# Shaping a helical minibinder for an HxlR-type protein

A surface that mixes tryptophans and leucines with polar side chains and exposed backbone poses a double problem: a partner must cover the nonpolar groups without leaving the polar ones short of hydrogen bonds. Here that surface belongs to an HTH hxlR-type domain-containing protein from Nitrososphaerota, and the partner is a 63-residue minibinder. Nothing has been assayed, so all structures and effects on binding are a model's predictions.

Target sequence: MQNIPQLDSKSRKMVQCDVSDIWHVLGRTWSLVILRNLSTNETIRFNELKRLVSGISSTVLSDRLSELESHGLVIKKIYQEIPVRVEYSLTRQARELEEILGDLGQWANKWKPKQKKES

Starting binder sequence: SMTLQEKLIEAALRLKAIQNFLSTVTDPEANKRANEELAATFRRIIRLLRRIAAGETKGEDDD

The predicted pose of the binder on its target:
Amino acid sequence: MQNIPQLDSKSRKMVQCDVSDIWHVLGRTWSLVILRNLSTNETIRFNELKRLVSGISSTVLSDRLSELESHGLVIKKIYQEIPVRVEYSLTRQARELEEILGDLGQWANKWKPKQKKES
Amino acid sequence: SMTLQEKLIEAALRLKAIQNFLSTVTDPEANKRANEELAATFRRIIRLLRRIAAGETKGEDDD
Repeated sequence: MQNIPQLDSKSRKMVQCDVSDIWHVLGRTWSLVILRNLSTNETIRFNELKRLVSGISSTVLSDRLSELESHGLVIKKIYQEIPVRVEYSLTRQARELEEILGDLGQWANKWKPKQKKES
Repeated sequence: SMTLQEKLIEAALRLKAIQNFLSTVTDPEANKRANEELAATFRRIIRLLRRIAAGETKGEDDD
């Protein structure tokens, strides 16, 4: 059985064109700040998260959380209490991604120009 | 002109600066605009990373 390089190239093209990938999701307004606030808390309730993300509506927050969950970045836990308690947290995948974004910032800070700009 | 690496450094610094601003902002209007800028900056970072991965080295006119 032989692997054909054309199949490899076709697979990379399909991944690059997927508009529903995690990069598209994270590029929507509010998504990164939601991720950041989830990363600084082990778990958090919807109304607490809404207060931390000042200016977001409940409808938009719910939509963003559902989208993040469907892409494996957020876990929604429902506790059968009275009243029902719902909590959100990051998956391990998302916590690692937050760490990578932090590393990108540190890398950029290390290599930024230190003096006046040349023009 | 700036290289793609230099543009990536600039965009990453801007992303961090916006995130730092967001950690202290209390005004809802400023918060919303900063979140819009954060998203746009992140999309720019992803575009730059994809161009670098494709073997480009010059950061000319493309956004």

Each step mutates the working design, meaning the best binder found up to that point.

## 1. Met2Leu

Binder Met2 lies in the N-terminal loop and makes no lasting contact with the target. With leucine, predicted affinity is essentially unchanged, and the starting design stays. The new side chain is equally detached, which probably explains the result.

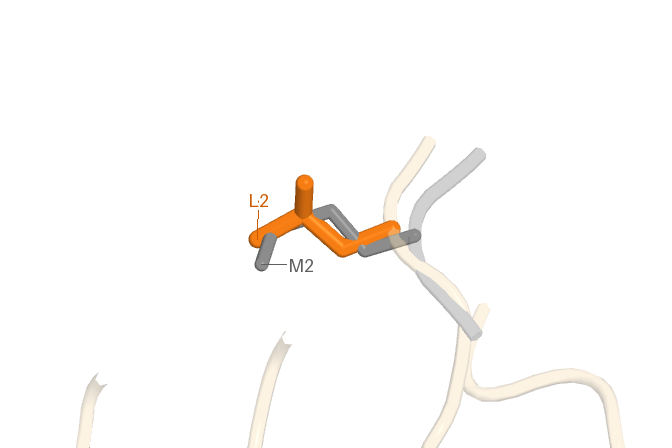
Met2Leu, with the old side chain gray and the new one orange; target residues, blue in the close-ups, are too distant to appear here. Dashes in these pictures mark polar contacts in a single prediction; only those that persist from model to model count as bonds in the text.

## 2. Lys16Glu

Lys16, on binder helix 1, has no stable partner on the target. Glutamate is predicted to improve binding greatly and enters the working design. It forms a hydrogen bond with target Asn109. The gain may come from that bond, from removing a positive charge near the helix bearing target Lys112, or from both.

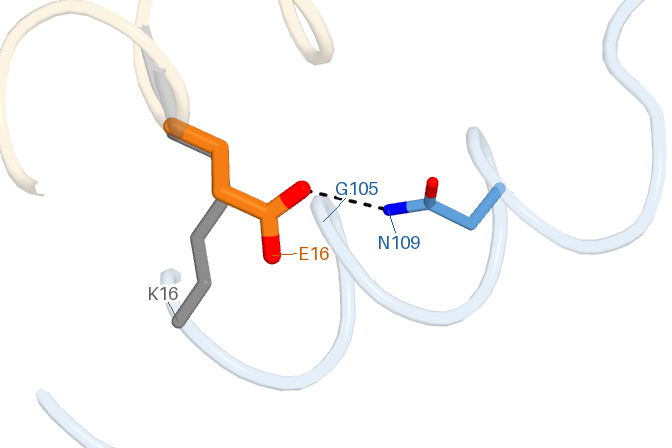
Lys16Glu beside target Gly105 and Asn109.

## 3. Glu16Leu and Lys32Met

Binder Glu16 bonds to target Asn109, while Lys32 on helix 2 rests against target Trp30. When both become nonpolar, the modelled interface deteriorates sharply, and the pair is discarded. Leu16 only grazes target Gly105, Met32 keeps the tryptophan contact, and binder Asn35 leaves target Val33, although binder Phe42 gains target Leu101. Lost polar interactions may contribute, but neither mutation can be singled out.

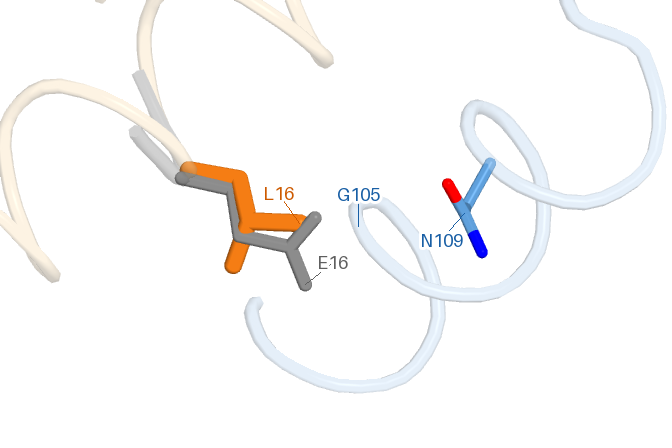
Glu16Leu beside target Gly105 and Asn109.

## 4. Phe42Tyr and Arg43Glu

On binder helix 2, Phe42 sits among target Trp23, Leu26, Gly27 and Leu32, and Arg43 hydrogen-bonds to the backbone of that glycine. The mutations are predicted to destabilize the complex severely and are dropped. The variant has no reliable bound arrangement. Plausibly, glutamate cannot replace arginine as a hydrogen-bond donor, or the tyrosine hydroxyl is costly to bury.

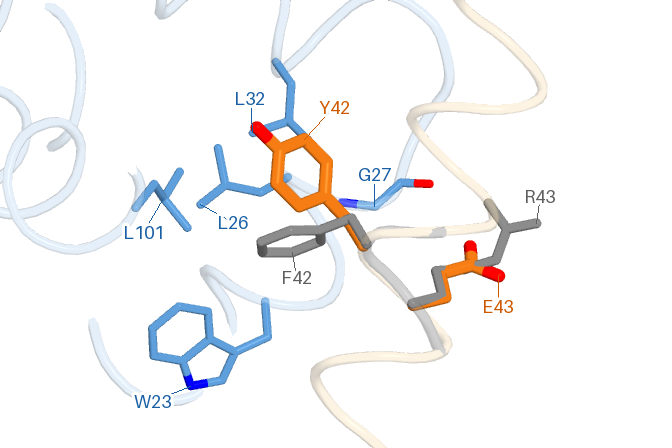
Phe42Tyr and Arg43Glu, overlaid on the earlier pose, with target Trp23, Leu26, Gly27 and Leu32.

## 5. Asn35Met

Asn35, on binder helix 2, lies against target Trp30 and Val33. Predicted affinity is far lower with methionine, so asparagine stays. The model cannot place this variant with any certainty. Despite its nonpolar neighbours, the position may need a compact, polar side chain.

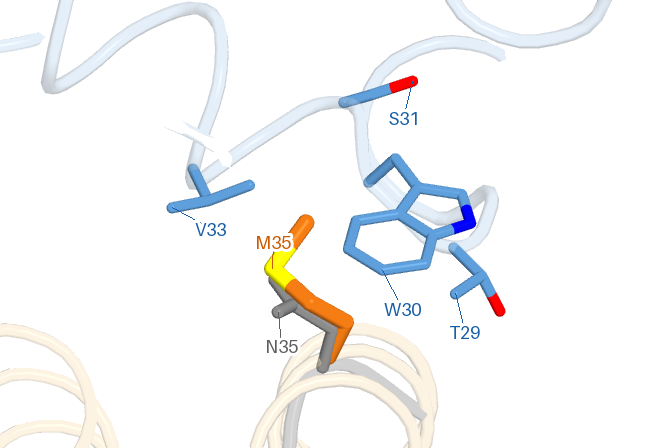
Asn35Met, overlaid on the earlier pose, with target Thr29, Trp30, Ser31 and Val33.

## 6. Glu36Asp

Binder Glu36, on helix 2, just brushes target Thr29. Shortening it has a neutral predicted effect, and the working design is unchanged. Asp36 does hydrogen-bond to that threonine, but such a bond may do little more than replace one with water.

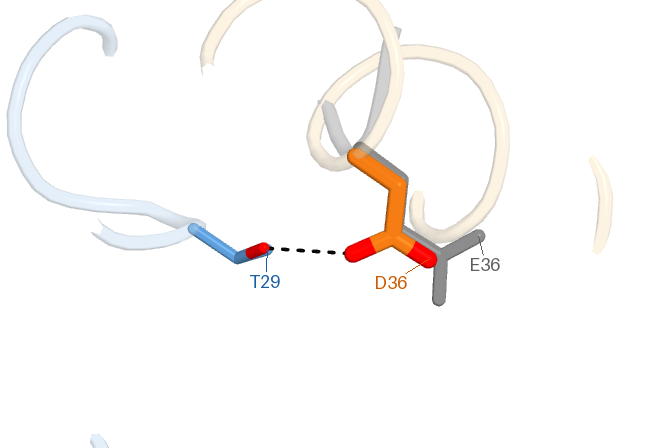
Glu36Asp beside target Thr29.

## 7. Gln5Phe and Ala12Val

Along binder helix 1, Gln5 touches target Trp107 and Ala12 meets target Leu104. Enlarging both is predicted to impair binding, and neither mutation is kept. Those contacts persist and Val12 also reaches target Ala108, but binder Ile45 loses target Leu104. The added bulk may disturb the fit between helices.

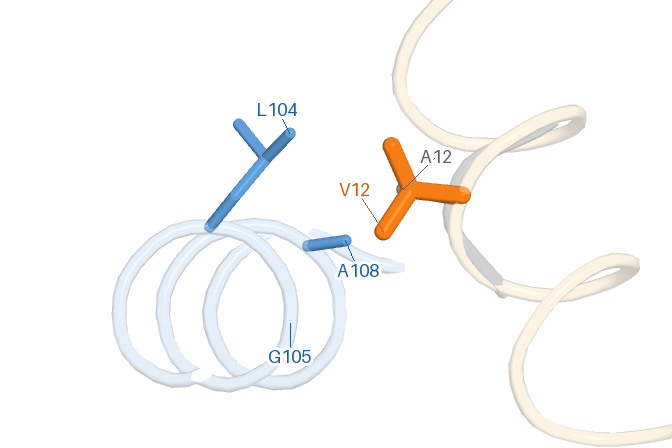
Ala12Val with target Leu104, Gly105 and Ala108.

## 8. Leu13Ser and Asn35His

Leu13 on binder helix 1 covers target Ala108, Asn109 and Lys112, while binder Asn35 meets target Trp30 and Val33. The predicted effect is strongly negative, and both original residues remain. No dependable binding geometry emerges. Serine offers much less nonpolar surface and histidine may crowd its site, so either could be responsible.

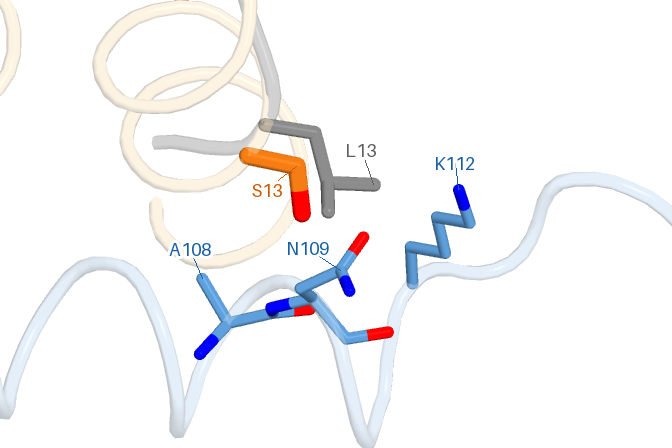
Leu13Ser with target Ala108, Asn109 and Lys112.

## 9. Asn31Ser and Glu60Asp

Asn31 on binder helix 2 touches target Ser54 and hydrogen-bonds to its backbone, whereas Glu60, in the binder's tail, has no regular target contact. The modelled interface improves, and both mutations join the working design. Ser31 preserves the bond, and Asp60 remains unengaged. Elsewhere, binder Gln19 gains target Arg36, binder Leu22 gains target Val33, and binder Thr26 forms a backbone hydrogen bond with target Ser54. The smaller serine may let the binder settle closer, although its effect is not isolated.

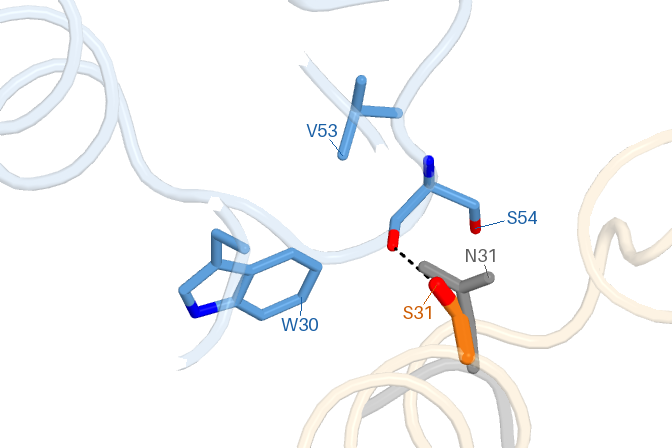
Asn31Ser with target Trp30, Val53 and Ser54.

## 10. Phe42Ser

The ring of binder Phe42 spans target Trp23, Leu26, Gly27 and Leu32. With serine, predicted affinity is lower, so phenylalanine is retained. Ser42 hydrogen-bonds to the backbone of target Leu26, which apparently cannot repay the lost nonpolar packing.

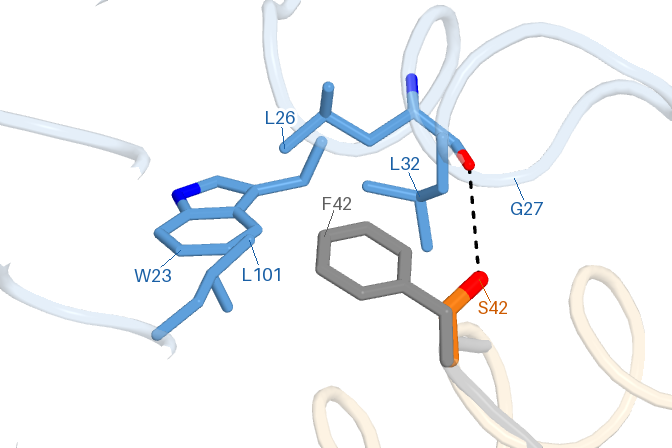
Phe42Ser with target Trp23, Leu26, Gly27 and Leu32.

## 11. Gln19Trp and Asn35Gln

Gln19 on binder helix 1 leans on target Arg36, and binder Asn35 adjoins target Trp30 and Val33. Together the mutations are predicted to impair binding heavily, and they are set aside. Both larger residues keep these partners. Trp19 adds target Leu32 and a backbone hydrogen bond with the arginine, while Gln35 bonds to the backbone of target Ser54. Despite further gains elsewhere, binder Thr26 and Ser31 lose their bonds to that serine, and binder Leu22 leaves target Val33. The new contacts seem to displace more useful ones.

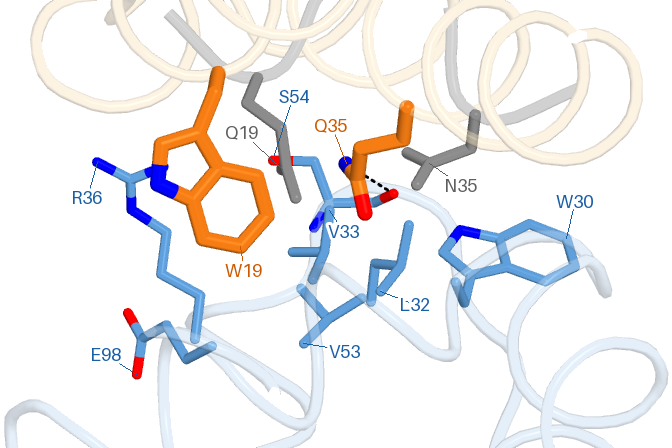
Asn35Gln and Gln19Trp with target Trp30, Leu32, Val33, Arg36 and Ser54.

## 12. Phe42Tyr and Ile46Glu

Binder Phe42 and Ile46, a turn apart on helix 2, both touch target Trp23. This pair is predicted to destabilize the complex and is not adopted. Tyr42 retains the ring's contacts and Glu46 still meets the tryptophan, so contacts alone do not explain the decline. Placing a hydroxyl or a charge against nonpolar surface is a possible cost.

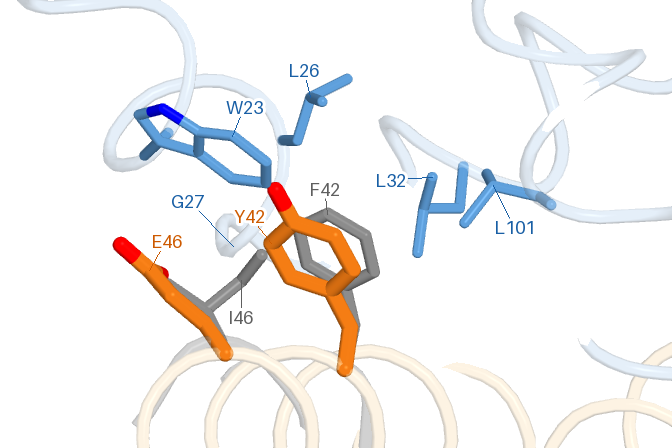
Phe42Tyr and Ile46Glu with target Trp23, Leu26, Gly27 and Leu32.

## 13. Gln19Val and Leu22Phe

On binder helix 1, Gln19 contacts target Arg36 and Leu22 contacts target Val33. The predicted effect is negative, leaving the working design as it was. Val19 scarcely reaches the arginine, while Phe22 keeps its partner. Valine may be too short, or the ring too bulky.

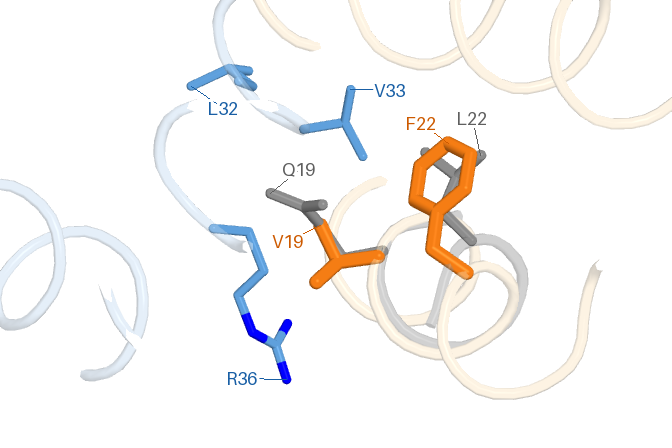
Gln19Val and Leu22Phe with target Leu32, Val33 and Arg36.

## 14. Gln19Leu

Binder Gln19, lying against target Arg36, now changes alone. The modelled interface is about as favorable as before, and glutamine stays. Leucine maintains the contact, suggesting that reach matters more here than the amide group.

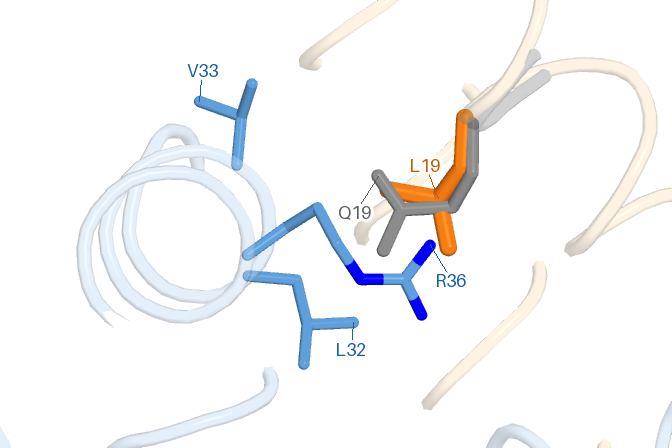
Gln19Leu with target Leu32, Val33 and Arg36.

## 15. Gln19Glu and Asn35Glu

Acids replace binder Gln19, beside target Arg36, and binder Asn35, beside target Trp30 and Val33. Predicted affinity is much lower, and the variant is rejected. Glu19 forms a salt bridge with the arginine and Glu35 adds a hydrogen bond to the tryptophan's backbone, but binder Lys32 loses that tryptophan. A longer, charged residue at position 35 may cost more than these bonds return.

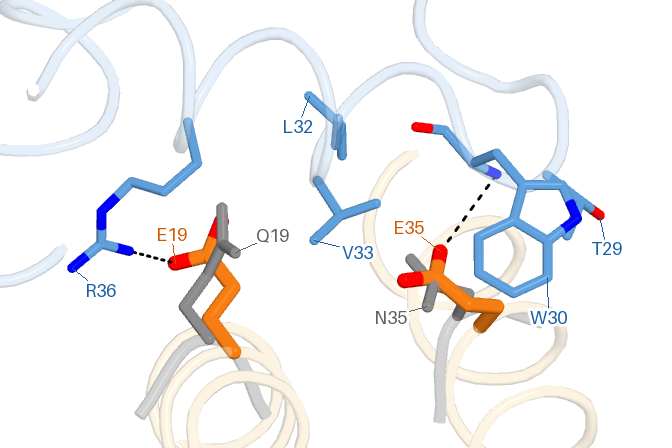
Asn35Glu and Gln19Glu with target Thr29, Trp30, Val33 and Arg36.

## 16. Glu10Pro and Glu16Met

In binder helix 1, Glu10 has no persistent target contact and Glu16 bonds to target Asn109. Predicted affinity hardly changes, and both glutamates stay. Pro10 remains off the interface and appears tolerated, although proline often disrupts helices. Met16 rests on target Gly105, so packing may substitute for the hydrogen bond.

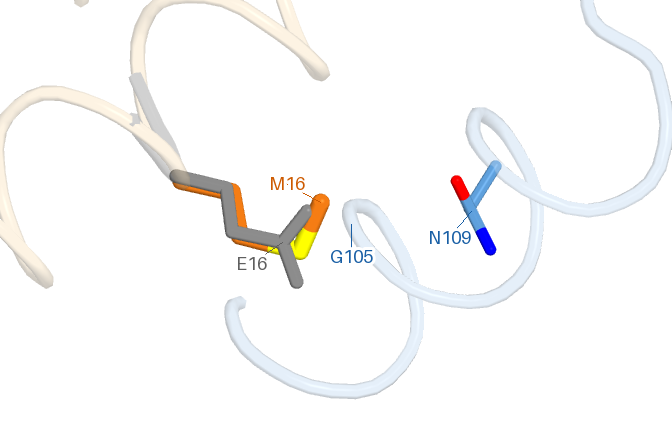
Glu16Met beside target Gly105 and Asn109.

## What the predictions favor

The best design comes from step 9 and carries Lys16Glu, Asn31Ser and Glu60Asp. Its predicted affinity is far higher than that of the starting design, and its interface is modelled with confidence.

Final binder sequence: SMTLQEKLIEAALRLEAIQNFLSTVTDPEASKRANEELAATFRRIIRLLRRIAAGETKGDDDD

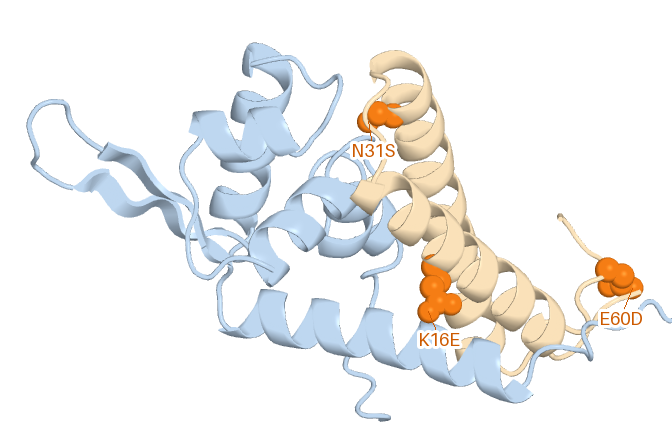
The final complex, with the target pale blue, the binder pale orange and side chains differing from the start as orange spheres.

On binder helix 1, the predictions favor nonpolar Leu8, Ile9, Ala12 and Leu13 against the target stretch from Leu104 to Lys112. Position 16 does much better with glutamate than lysine, and methionine appears tolerated. At position 19, glutamine or leucine suits target Arg36.

On binder helix 2, they favor compact Asn35 against target Trp30 and Val33, and probably a small serine at position 31 beside target Ser54. Binder Phe42 and Ile46 supply nonpolar cover around target Trp23, while binder Arg43 bonds to the backbone of target Gly27.

The predictions argue most consistently against enlarging binder position 35, although only methionine is tried alone, and against replacing Phe42 with a small polar residue. Paired mutations also suggest caution with bulk at position 12 and polarity at positions 13 and 46. An extra hydrogen bond or salt bridge is not, by itself, a reason to expect tighter binding.